User: How can a small helical binder cover exposed hydrophobic side chains on a protein's strands while accommodating the polar groups and prolines around them? The target is a peptidylprolyl isomerase from a flowering plant, and the minibinder has 64 residues.

Target: MSDILFLEIVEGQGPAATKGDLVEINYVCRRTNGYFPVDQFNGESTPVILPLDENQIIKGLEEVLVGMRIGGKRRALIPPSVGYTNESLQPIPEEFGPRRSLLSHVNEPLIFEVQLLKLL

Starting binder: MTEQEREMKLIRLMSQSVRQGKTPKEIAKFLVKKGFDPKRIKRYMRAIGFLPDEEEVSEEELLQ

The two are predicted to dock like this:
């Protein structure tokens, strides 16, 4: 069973994502401290393509994405022990501001809101 | 127990409680009895959306 706290916000349709898949998602990452708009580190406006592979993406997010179906949305609390344990793990925003903001908070639990767009 | 291990335990127990269908009040009582910090419990439950976000901070608080 997954140790990750998440809520199913929208249940998707079709086949479920599995480990090893390549997926396209929208996501938002934010802090737990109650400042939602100010503390968001998001790539939500531009979808990202991620392999469901714990060597390439943060393990907590892989655990949340496995089992999602297209159109589904989940909100997860990802502790640092399964988050950005090294700087090579995706997703990291390409834009300077959001990237710098995310990387300064990798040692605290983070909220990820994800929507599965495509199974590639 | 390290702080990271304790934090992971908190999140694991909270996840299990949510899956069991416990209400936010039941979860908070259970976790407080387990020795977890009530402020951290409340913060995490709000952040995930299990509690209403009280952070529409009232103007009274801002004026202090």
């Amino acid at each position: 069973m997954s140790d990750i706290l998440f809520l199913e916000i929208v249940e998707g349709q079709g086949p479920a994502a599995t480990k090893g898949d390549l997926v396209e998602i929208n996501y938002v990452c934010r802090r737990t401290n109650g400042y939602f708009p100010v503390d968001q580190f998001n790539g939500e406006s531009t979808p990202v393509i991620l392999p469901l592979d714990e060597n390439q993406i943060i393990k907590g997010l892989e655990e949340v994405l496995v089992g999602m179906r297209i159109g589904g949305k989940r909100r997860a609390l990802i502790p640092p022990s399964v988050g950005y344990t090294n700087e090579s793990l995706q997703p990291i925003p390409e834009e300077f501001g959001p990237r710098r903001s995310l990387l300064s908070h990798v040692n605290e639990p983070l909220i990820f809101e994800v929507q599965l767009l495509k199974l590639l | 127990m390290t702080e990271q291990e304790r934090e992971m335990k908190l999140i694991r127990l909270m996840s299990q409680s949510v899956r069991q269908g416990k209400t936010p009040k039941e979860i908070a009582k259970f976790l407080v009895k387990k020795g977890f910090d009530p402020k951290r419990i409340k913060r995490y439950m709000r952040a995930i959306g299990f509690l209403p976000d009280e952070e529409e901070v009232s103007e009274e608080e801002l004026l202090q």

Reply: All structures and binding effects here are predictions, with no measurements behind them. The binder's first and third helices lie across target Leu5, Leu7, Leu77 and Ile111 and reach the neighbouring loops. Each mutant is made from, and compared with, the best design so far, the incumbent.

User: What is your verdict on binder Arg19→Lys: a help, a hindrance, or neither?

Reply: Neither, by prediction, so the incumbent stays. On the first helix, either positively charged side chain donates a hydrogen bond to the backbone of target Ser2. Binder Phe50 also gains contact with target Leu5, without evident benefit.

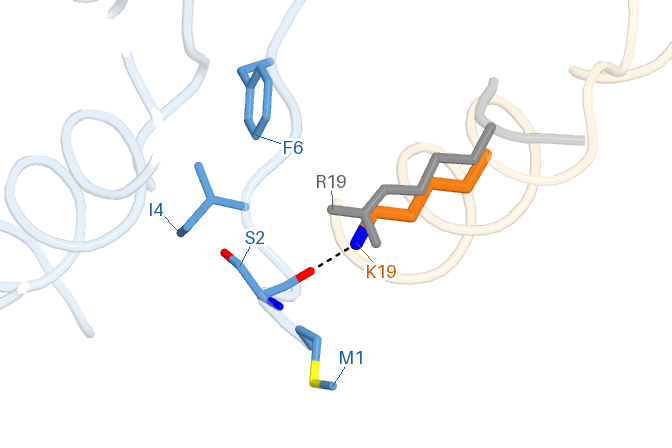
Arg19→Lys, with the old side chain gray, the new one orange, and target Met1, Ser2, Ile4 and Phe6 blue. Only one of the repeated predictions is pictured each time, with dashes for its possible hydrogen bonds; the text counts only contacts that most of the models share.

User: Consider Arg19→Gln. Does it raise, lower, or preserve binding?

Reply: It preserves predicted binding, and arginine stays. Glutamine loses the hydrogen bond to target Ser2 and finds no lasting replacement, suggesting that this bond contributes little.

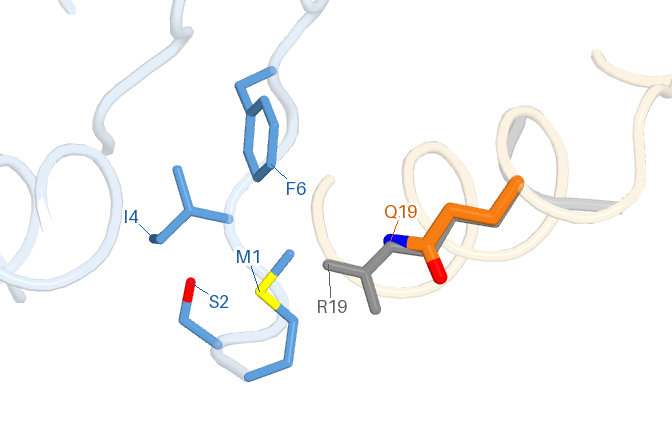
Arg19→Gln near target Met1, Ser2, Ile4 and Phe6.

User: Give a verdict on Arg12→Ser: tighter, looser, or the same?

Reply: About the same, as modelled, so the incumbent holds. This first-helix arginine forms a salt bridge with target Asp3, which serine hardly reaches. Binder Arg19 also loses its bond to target Ser2. Water may compensate for these polar losses.

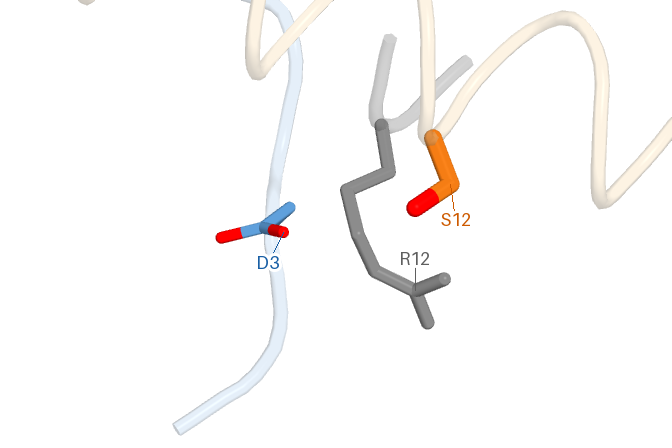
Arg12→Ser beside target Asp3.

User: Predict the direction in which Glu7→Thr shifts affinity.

Reply: Upward; predicted affinity rises, and this mutant becomes the incumbent. Both residues rest against target Pro109 from the first helix, so contacts alone do not explain the gain. A compact, uncharged side chain may suit the nonpolar ring better.

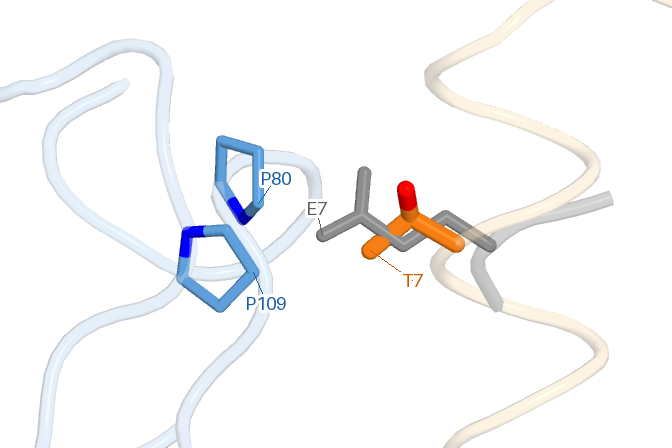
Glu7→Thr near target Pro80 and Pro109.

User: Is Gly49→Ser a help, a hindrance, or neither?

Reply: A predicted hindrance, so glycine stays. This loop glycine only grazes target Leu7 and Arg75, whereas serine hydrogen-bonds to that arginine. The loop may need a backbone shape that glycine adopts more easily, outweighing the new bond.

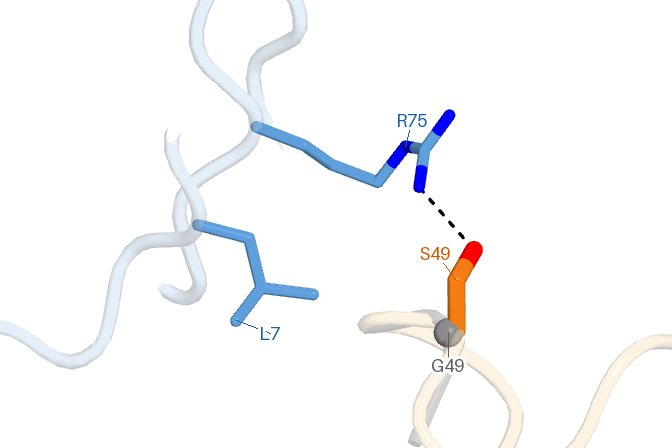
Gly49→Ser near target Leu7 and Arg75.

User: Does Arg12→Val raise, lower, or preserve binding?

Reply: It preserves computed binding and is not adopted. In the incumbent, arginine simply leans against target Asp3, and valine does likewise without a charge.

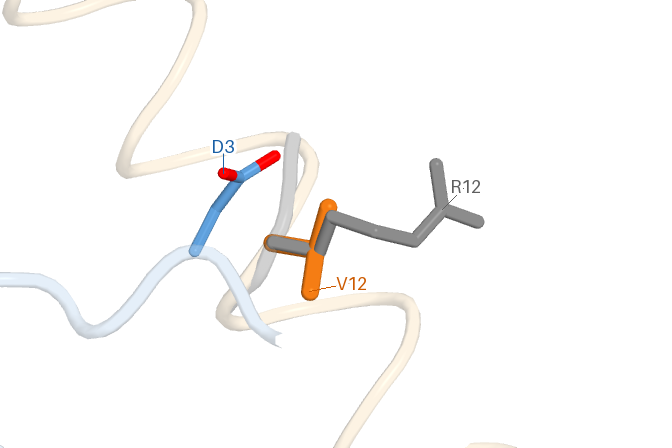
Arg12→Val beside target Asp3.

User: Tighter, looser, or the same with Ala47→Leu?

Reply: Far looser, by prediction, so alanine stays. On the third helix, it nestles against target Thr32 and Ile111 while its backbone hydrogen-bonds to target Arg30. The mutant cannot be placed reliably on the target, probably because leucine is too bulky for such a close approach.

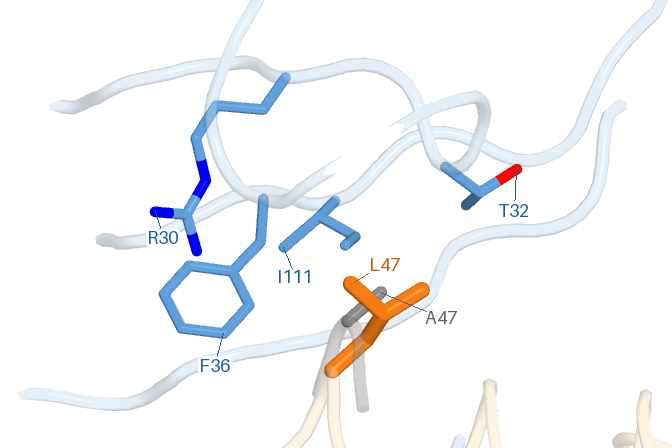
Ala47→Leu with target Arg30, Thr32, Phe36 and Ile111.

User: Which way does Asp53→Pro shift affinity?

Reply: Neither way; expected affinity is about unchanged, and the incumbent remains. Neither residue keeps contact with the target from this loop, which apparently tolerates proline's rigidity.

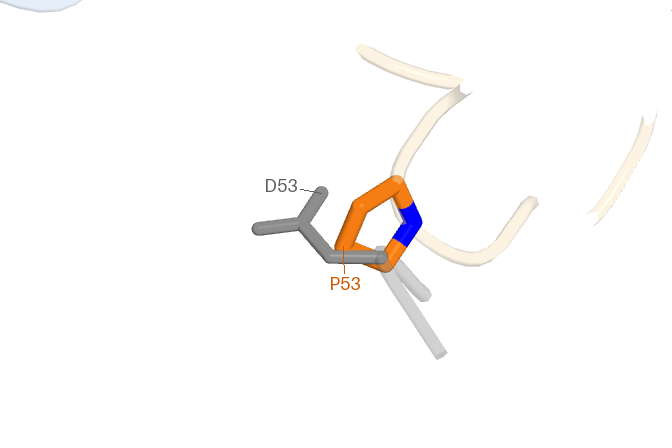
Asp53→Pro, with no target residue close enough to draw.

User: Would Tyr44→Thr help, hinder, or do neither?

Reply: It greatly hinders predicted binding and is dropped. The third-helix tyrosine spans target Thr32, Leu77 and Pro109, while the mutant has no dependable bound arrangement. Threonine is presumably too short to cover that patch.

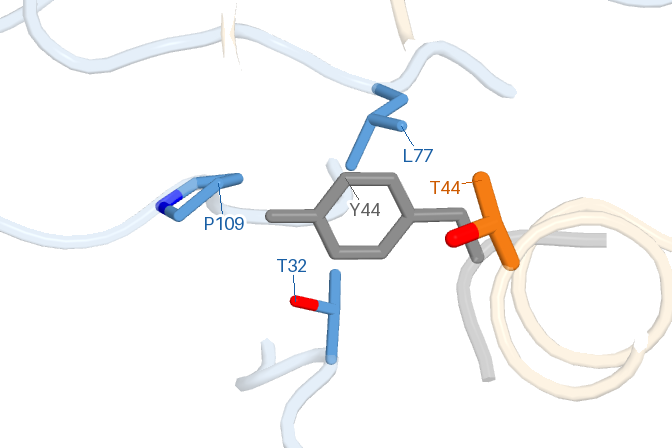
Tyr44→Thr with target Thr32, Leu77 and Pro109.

User: Consider Thr7→Tyr. Is binding raised, lowered, or preserved?

Reply: Lowered, in the model, so threonine stays. Tyrosine still meets target Pro109, as threonine and glutamate do. Since the smallest of the three fares best, extra bulk may be unwelcome here.

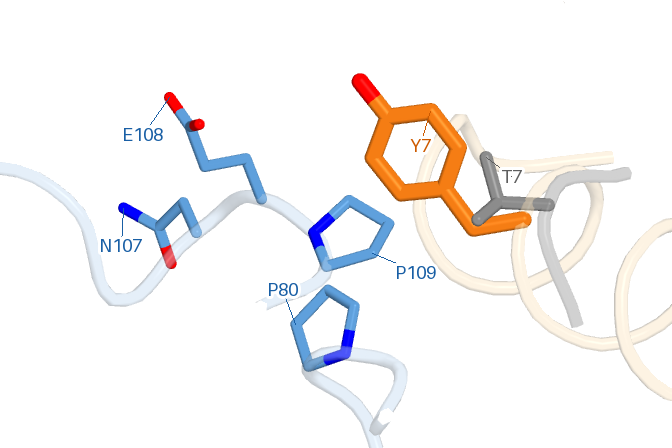
Thr7→Tyr near target Pro80, Asn107, Glu108 and Pro109.

User: Your verdict on Tyr44→Ala: tighter, looser, or the same?

Reply: Much looser, as computed, so tyrosine stays. Alanine removes the ring covering target Thr32, Leu77 and Pro109, and no convincing complex emerges. Together with the threonine result, this suggests a need for a broad side chain.

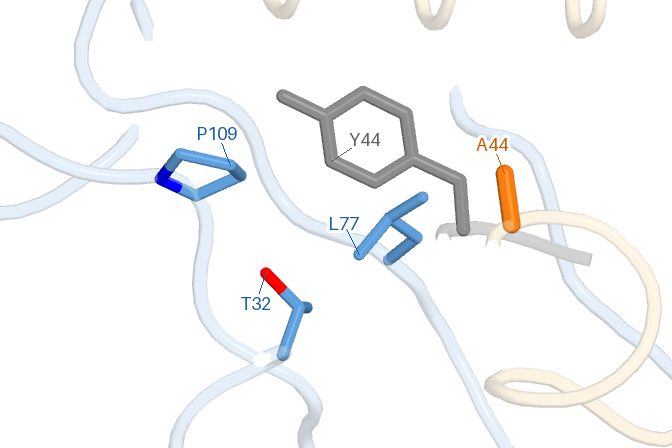
Tyr44→Ala with target Thr32, Leu77 and Pro109.

User: Predict how Met8→Ala shifts affinity.

Reply: Upward; modelled affinity rises, and alanine joins the incumbent. Methionine presses against target Pro79, whereas alanine only brushes target Pro79 and Ser81. Less bulk may let the first helix settle more comfortably beside this target loop.

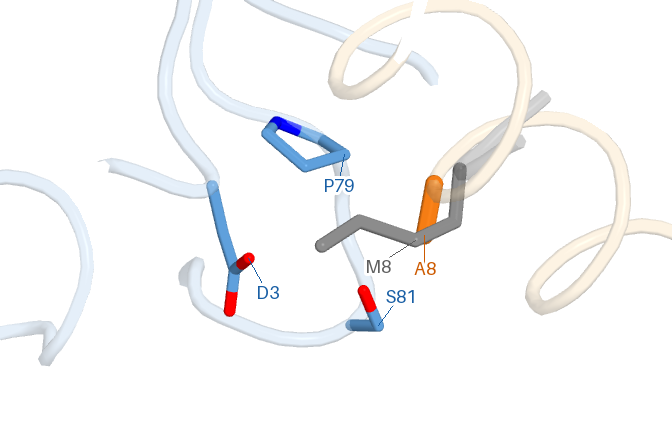
Met8→Ala near target Asp3, Pro79 and Ser81.

User: Is Ile11→Gln a help, a hindrance, or neither?

Reply: A large predicted hindrance, so isoleucine stays. From the first helix it contacts target Leu77, Pro79 and Pro109, while the mutant's placement is uncertain. Burying a polar amide among those nonpolar groups would probably cost hydrogen bonds to water without replacing them.

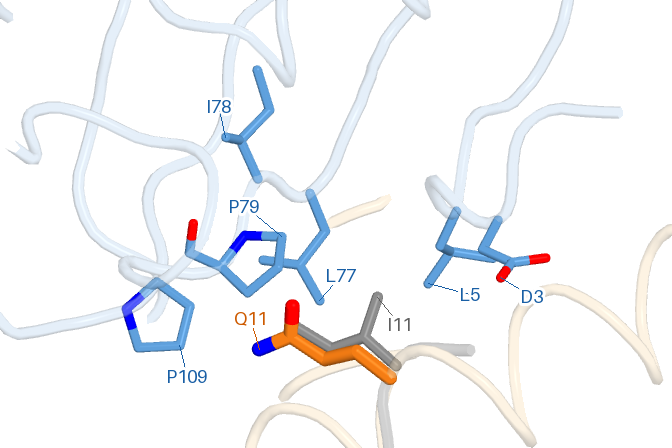
Ile11→Gln amid target Leu5, Leu77, Pro79 and Pro109.

User: Does Phe50→Val raise, lower, or preserve binding?

Reply: It raises predicted binding and is carried forward. Phenylalanine in this binder loop only skims target Leu7, but valine sits against it. Binder Ile11 trades target Pro109 for Ile4, binder Arg12 exchanges packing for a salt bridge with target Asp3, and binder Ile48 reaches target Ile111. The gain may reflect both local fit and this wider adjustment.

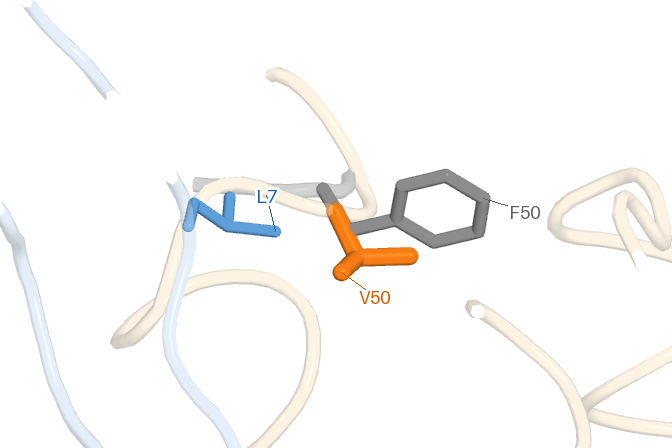
Phe50→Val beside target Leu7.

User: Tighter, looser, or the same with Gln4→Lys?

Reply: About the same, by prediction, so glutamine stays. Both touch target Pro80 from the first helix, and lysine adds packing and a hydrogen bond with target Asn107. Restraining its flexible chain may offset that gain.

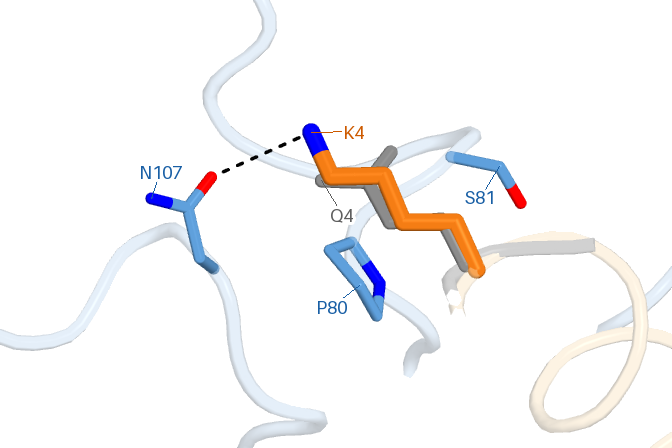
Gln4→Lys near target Pro80, Ser81 and Asn107.

User: In which direction does Arg19→Tyr move affinity?

Reply: Neither; computed affinity is similar, and the incumbent holds. Arginine now only grazes target Met1, and tyrosine makes similarly faint contact with target Phe6, apparently too little to matter.

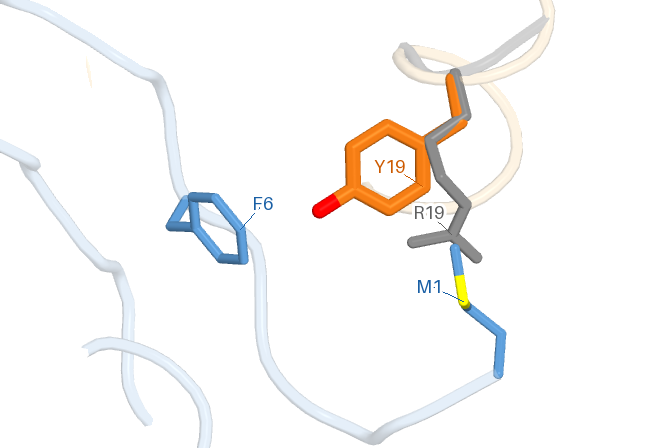
Arg19→Tyr near target Met1 and Phe6.

User: And Arg19→Met: a help, a hindrance, or neither?

Reply: Neither, really, in the model, so arginine remains. Methionine gives up the glancing contact with target Met1 and holds no other. Charged, polar and hydrophobic residues all fare alike, suggesting a peripheral position.

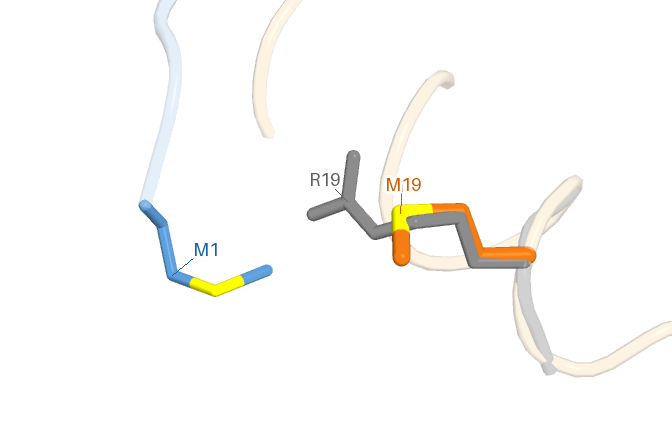
Arg19→Met near target Met1.

User: Consider Val18→Met. Does it raise, lower, or preserve binding?

Reply: It lowers expected binding, so valine stays. Both first-helix residues contact target Leu5, but binder Ile11 loses target Ile4, and binder Ile48 loses target Ile111. The salt bridge to target Asp3 passes from binder Arg12 to Arg19. The longer side chain may nudge the binder out of its seat.

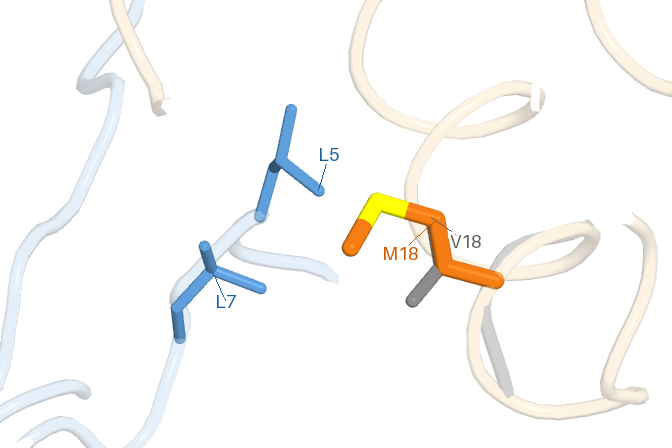
Val18→Met beside target Leu5 and Leu7.

User: Give a verdict on Ala8→Leu: tighter, looser, or the same?

Reply: Looser, as predicted, so alanine stays. Leucine makes fuller contact with target Pro79, but target Ile4 loses both its packing with binder Ile11 and its backbone hydrogen bond with binder Ser15. As with methionine, bulk here seems to cost more than it earns.

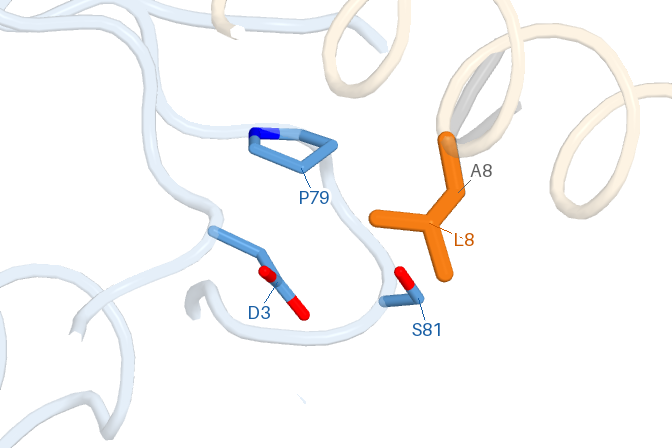
Ala8→Leu near target Asp3, Pro79 and Ser81.

User: Which design comes out best overall?

Reply: The one carrying Glu7→Thr/Met8→Ala/Phe50→Val. Its predicted binding is far better than the starting binder's, and its interface is modelled with confidence.

Final binder: MTEQERTAKLIRLMSQSVRQGKTPKEIAKFLVKKGFDPKRIKRYMRAIGVLPDEEEVSEEELLQ

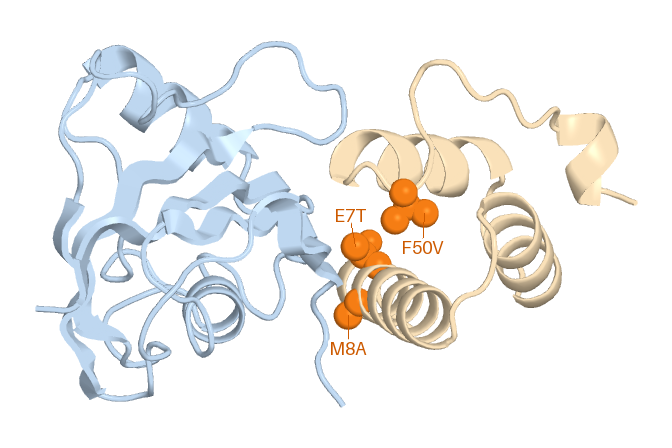
The final complex, with the target pale blue, the binder pale orange, and side chains that differ from the start as orange spheres.

User: What does this target want from a binder?

Reply: The predictions favor a closely fitted, largely hydrophobic core. On the binder, that means nonpolar Ile11 against target Leu77 and Pro79, broad Tyr44 across target Thr32, Leu77 and Pro109, and tiny Ala47 where the backbone approaches target Arg30. Binder Met14 and Ile48 add packing, while binder Ser15, Arg43 and the Ile48 backbone supply hydrogen bonds, though no mutant tests these residues.

Around that core, the predictions favor compact binder residues: threonine at 7, alanine at 8, valine at 18 and 50, and glycine at 49. Binder positions 4, 12, 19 and 53 tolerate the edits tried. The predictions argue against a polar residue at 11, a small one at 44, extra bulk at 7, 8, 18, 47 or 50, and assuming that an added contact improves predicted binding.